The target is a helix-turn-helix transcriptional regulator from Actinomycetes: MVRQALELIEDRPAHPWTIAELAAAVAVSARTLQDRFAHALGLPPMTYLRNVRLDRIHAELLDGDPAEITVGVAAARWGFLHPGRFAAAYQQRFGRPPSATLRASPFGN

The starting binder is an antibody Fv: VH: QVQLVESGPALVKPTQTLTLTCSFSGFSLSDDDIQVSWIRQPPGKALEWLALIILEDIEFYSSSLKTRLTISKDTSKSQVVLTMTNMDPVDTATYYCARSDSSNPDLRFTAYLWGRGTLVTVSS VL: QPVLTQPPSASGTPGQRVTISCSGSSSIFGGMTFSWYQQVPGTAPKLLIYGNSNRPSGVPDRFSGSKSATSASLAISGLQSEDEADYYCAAYDITPLNRNVFGGGTKLTVL

Here is the predicted structure of the unmutated complex.
């Protein structure tokens, strides 16, 4: 069941997954999914989803044209609804704010 | 007594597919706790991680080599198999299988018990 | 792929303390868990440190591991001639995209 949950997250990371929906899709309780997923991968399913989303937006910002994309639009596309919480999670994971990543792209200065 | 033993050909021609088998014995851990990885070391060079298989046959591959690698396990035979396609002389290395035990969270993804390794030479 | 950088060589005399570093970018190190391996030439690697600082059974307490925001370190106190070997740091990222990366290795010579 952990493999199936992992595949669902990686195939559709922008889908508004809840722990309840993900657990139902793999025919287990939310507690069972959380316990088994954390045992296998070392982190909870919803944390894994957040990290996949952060990695996808990081890749988008690395190659993004600042004239064509804003951090806020990219964040919303990947399911981040709170700009301040997104920026904090992004900085915790990548060591710099998302705007700095976009400025460093080949299109930036 | 816990053991891992690599087996496969010592010599492979360029473009051929390499198949390596890791056979293990002496441990009674559930499939959920067994994690098996493959690592290689070219002569005189550093260790390079290749692949990992964990519970439910979840597979992870080196990003640079993932199109050439397949890892699988057969728990009934106590074996893990690595296949690597399109071999090239630069793939000449000693190939190791290694095991970890996710029942200890600190050992997750860590190569705790190693086989002796098998040298694979890729040459015309 | 993250890169782990180690000095290519280190040396010490018997009884001394030697430290081997393992470095990368701070964002990589913040989320990674480190291990250290000893490899005597001609043999398979042996796990020395896991989970940043834990020793497997049978590894002497003169081997210790630590981690900071920007580096991991292996320290060997009371250096002995049998400690002459290659030493590798290794790490994994808690995300599924990065699995087991090795440093380039450090050749330790005991003078």

The site is mostly helical. VH meets the target around Val2, Arg3 and Leu6, and from Arg36 to Gly42. VL covers Leu43, the helix bearing Tyr48, Asn51 and Asp55, and the region around Arg93 and Phe94. Numbering is sequential along each chain, and binder residues are labelled VH or VL. All structures and outcomes here are computed predictions, untested by experiment.

The first trial modifies the binder through VL P96N, and its predicted affinity rises. The proline in CDR-L3 packs against the target's Tyr48, while the asparagine has no lasting contact. VL Thr95 takes over at Tyr48, and VH Glu56 loses contacts with the target's first two residues. Removing the proline may let the loop settle differently. This variant becomes the parent sequence, the best so far, on which further substitutions are made.

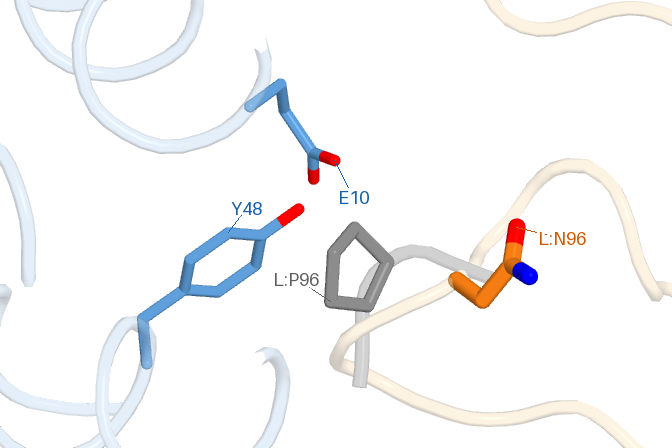
VL P96N near the target's Glu10 and Tyr48, with the old side chain gray, the new one orange and target residues blue. Throughout, dashed lines are the polar contacts of just the one model drawn; only those that persist from model to model count as bonds in the text.

For the VH F109L variant, predicted affinity declines. The CDR-H3 phenylalanine rests on the target's Leu41, which the smaller leucine only grazes. VH Gln35 and VH Arg108 gain contacts nearby, but VL Gly30 loses a backbone hydrogen bond to the target's Arg93. The ring probably covers Leu41 better, and it stays.

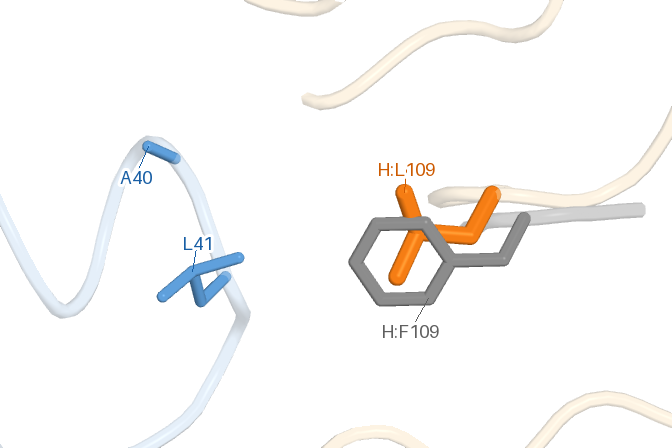
VH F109L beside the target's Ala40 and Leu41.

Grafting VH F60I onto the parent sequence leaves its modelled grip about the same. Neither side chain holds a steady target contact at this CDR-H2 position, which may explain the tolerance. A few contacts shift elsewhere, and the substitution is not kept.

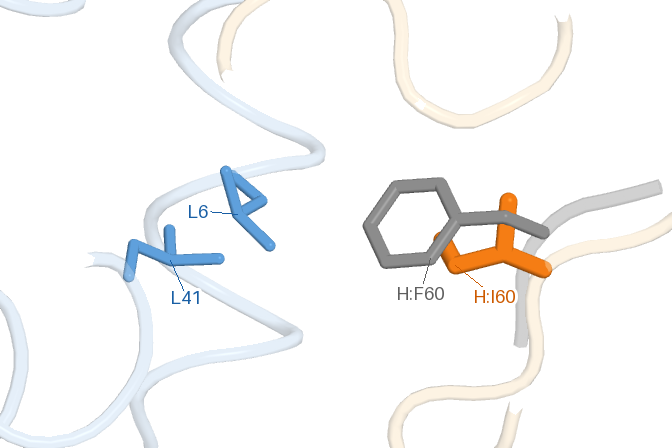
VH F60I with the target's Leu6 and Leu41.

The VH I54Y variant's predicted grip is far looser than before. The CDR-H2 isoleucine just brushes the target's Ala40 and Leu41, and with tyrosine the complex can no longer be modelled with confidence. The ring may be too bulky, though there is no reliable structure to show it. Isoleucine stays.

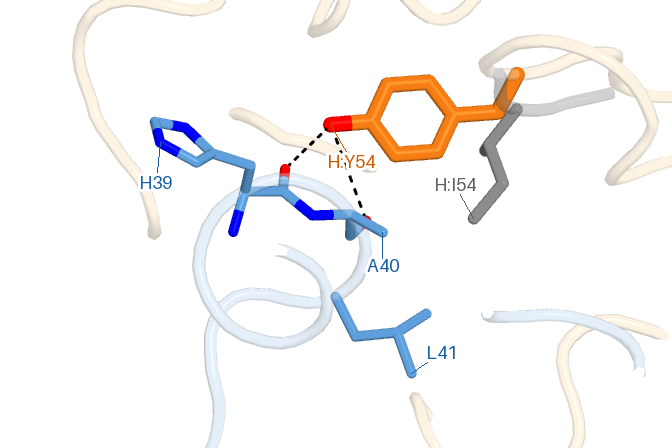
VH I54Y near the target's His39, Ala40 and Leu41.

Benchmarked against the parent sequence, VL I94P ranks higher for predicted binding. Both residues pack against the target's Leu43, and the contact changes lie elsewhere. VL Thr95 gains a hydrogen bond to the target's Asn51 and packing on Val52, while it and VL Gly30 lose hydrogen bonds to Arg93. Proline restricts the backbone and may hold CDR-L3 in a shape that suits this helix. It joins VL P96N in the parent sequence.

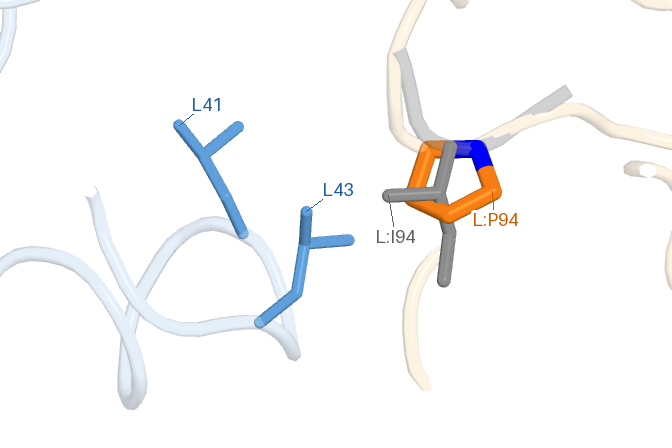
VL I94P beside the target's Leu41 and Leu43.

Predicted binding after VL I28S is weaker. The isoleucine makes no steady target contact, and the serine only skims the target's Arg93 and Phe94, so the contacts do not explain the drop. Isoleucine, which may support CDR-L1 from within, is retained.

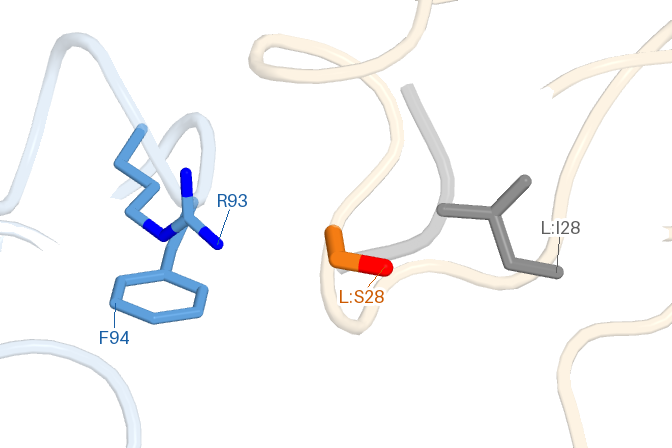
VL I28S near the target's Arg93 and Phe94.

With VL S26W, the binder's computed affinity holds steady. The CDR-L1 serine lies in slight contact with the target's Phe94 and Arg96. Tryptophan packs against Arg96, a common pairing, but VH Asp57 loses its salt bridge to the target's Arg3. The gain and loss may cancel, and the parent sequence is unchanged.

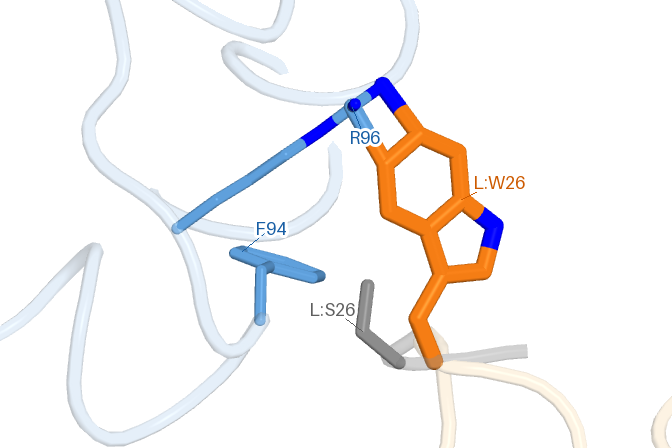
VL S26W with the target's Phe94 and Arg96.

For the VH L55F variant, modelled affinity declines. The CDR-H2 leucine packs on the target's Val2 and Ala40. Phenylalanine keeps both and reaches Arg36, and VH Glu56 regains its contacts with the target's N-terminus. However, the salt bridge from VH Asp57 to the target's Arg3 breaks. The larger ring may displace the loop, and leucine stays.

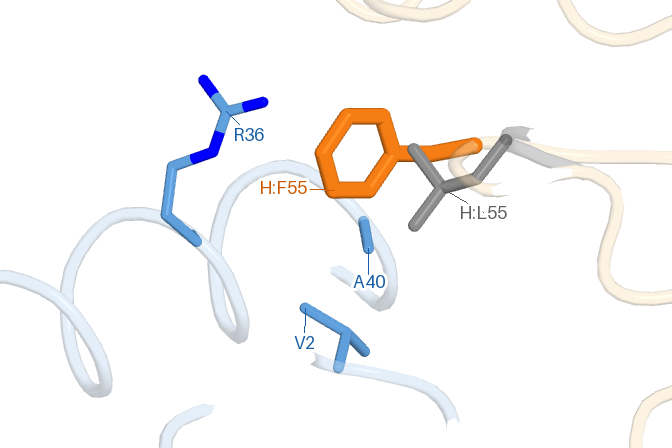
VH L55F among the target's Val2, Arg36 and Ala40.

Grafting VL D93W onto the parent sequence loosens its predicted grip. The CDR-L3 aspartate forms a salt bridge with the target's Arg93, while also lying near the like-charged Asp55. Tryptophan removes both interactions and finds no steady partner. VL Thr95 trades its hydrogen bond to the target's Asn51 for bonds to Asp55 and Arg93, and VL Pro94 leaves the target's Leu43. The aspartate seems worth its repulsion and is kept.

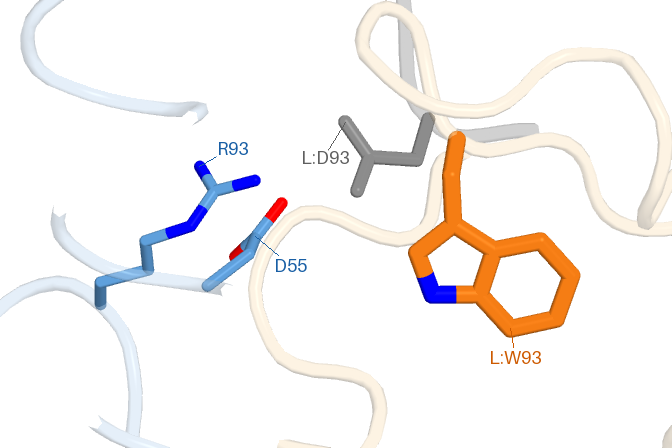
VL D93W with the target's Asp55 and Arg93.

The VL S27V variant's modelled grip is about as tight as before. Serine and valine both pack against the target's His58, so the extra nonpolar bulk seems to add little. The parent sequence keeps its serine.

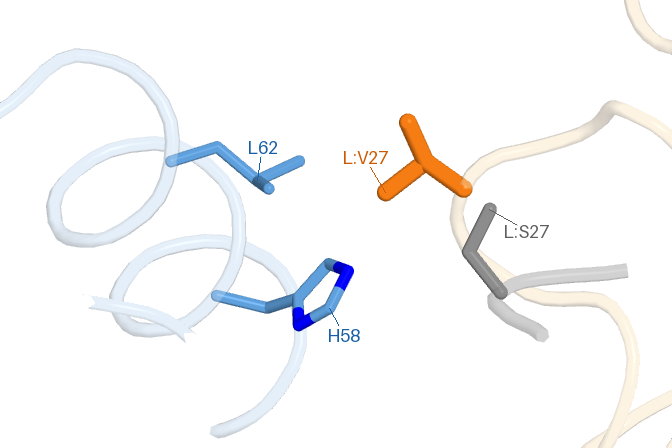
VL S27V near the target's His58 and Leu62, with the old binder laid onto the new pose.

Set against the parent sequence, VL P94Y ranks far lower for predicted binding. Tyrosine still packs on the target's Leu43, so the contacts alone do not account for the fall. A large ring may fit poorly here, and proline's backbone restraint is gone too. The substitution is dropped.

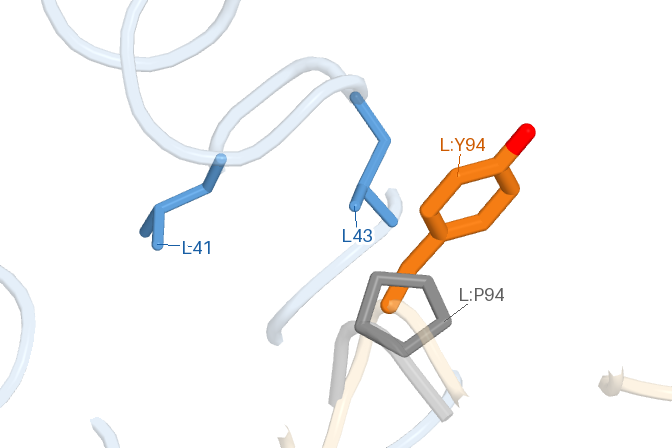
VL P94Y beside the target's Leu41 and Leu43.

Predicted binding after VL G30N is stronger. The CDR-L1 glycine hardly reaches the target's Gln92 and Arg93. Asparagine hydrogen-bonds to the backbone of both and packs against Arg93 and Phe94. This is the end of a target helix, where free carbonyls plausibly suit an amide donor. VL Ser27 also gains a hydrogen bond to the target's His58, and VH Ile54 now packs on its Leu41. The substitution enters the parent sequence.

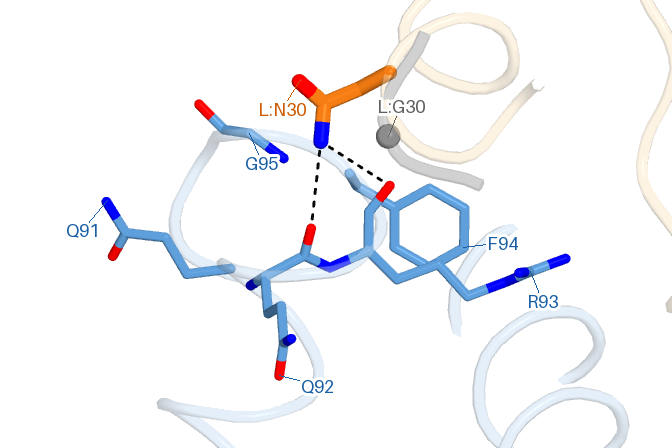
VL G30N with the target's Gln91, Gln92, Arg93, Phe94 and Gly95.

When VH F109Y is introduced, predicted affinity falls sharply. Tyrosine keeps the packing on the target's Leu41 and adds hydrogen bonds to the backbone of Ala40 and Leu41, while VL Asn30 stops packing on the target's Arg93. Those changes do not readily explain so large a loss. Burying the hydroxyl may cost more than its bonds repay, and phenylalanine stays.

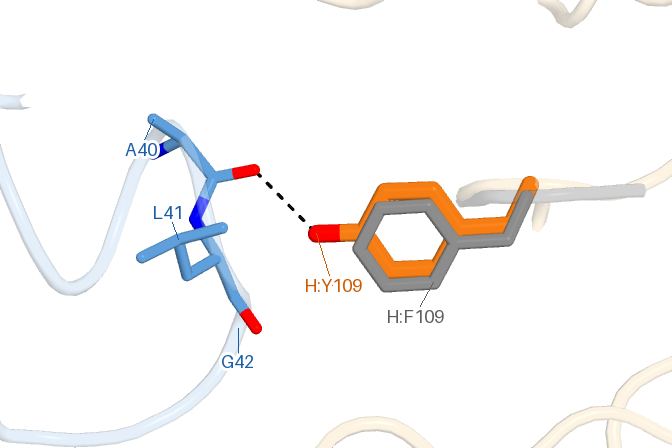
VH F109Y beside the target's Ala40, Leu41 and Gly42.

For the VL P94G variant, computed affinity declines. Glycine gives up proline's packing on the target's Leu43 and only brushes Leu41 and Tyr48, and VL Ser27 loses its packing on the target's Phe94. Less nonpolar surface and a more flexible loop could both contribute. Proline remains.

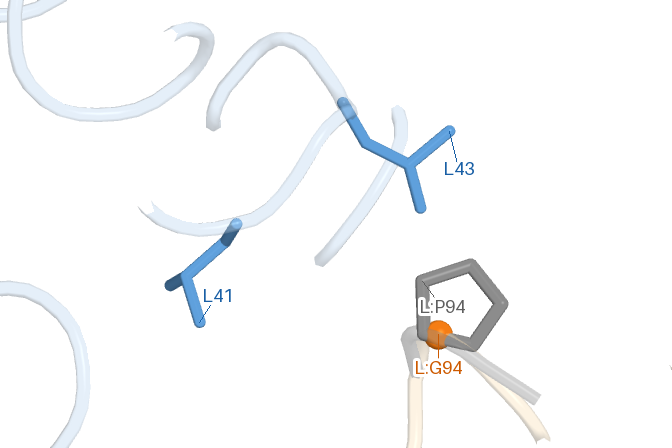
VL P94G near the target's Leu41 and Leu43.

The best design carries VL P96N, I94P and G30N, with VH unchanged. It is predicted to bind far better than the start, with a confidently modelled interface: VH: QVQLVESGPALVKPTQTLTLTCSFSGFSLSDDDIQVSWIRQPPGKALEWLALIILEDIEFYSSSLKTRLTISKDTSKSQVVLTMTNMDPVDTATYYCARSDSSNPDLRFTAYLWGRGTLVTVSS VL: QPVLTQPPSASGTPGQRVTISCSGSSSIFNGMTFSWYQQVPGTAPKLLIYGNSNRPSGVPDRFSGSKSATSASLAISGLQSEDEADYYCAAYDPTNLNRNVFGGGTKLTVL

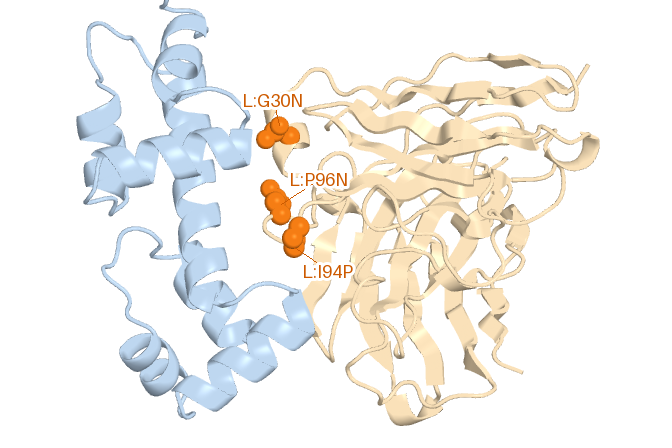
The whole final complex, with the target pale blue, the binder pale orange and side chains that differ from the start as orange spheres.

The predictions favor closely fitted nonpolar side chains over the target's Ala40, Leu41 and Leu43: isoleucine at VH 54, leucine at VH 55, phenylalanine at VH 109 and proline at VL 94. In CDR-L3 they also prefer asparagine to proline at VL 96, with VL Thr95 lying against the target's Tyr48, Asn51 and Val52.

Around the target's Arg93, they favor asparagine at VL 30 to bond with the backbone, aspartate at VL 93 for the salt bridge, and isoleucine over serine at VL 28. The best model also pairs VH Asp32 and VH Asp57 with the target's Arg36 and Arg3. VH 60, VL 26 and VL 27 tolerate the substitutions tried, without predicted gain.

The predictions argue most strongly against tyrosine at VH 54, VH 109 and VL 94. They also disfavor phenylalanine at VH 55, tryptophan at VL 93, and shrinking VH 109 to leucine or VL 94 to glycine.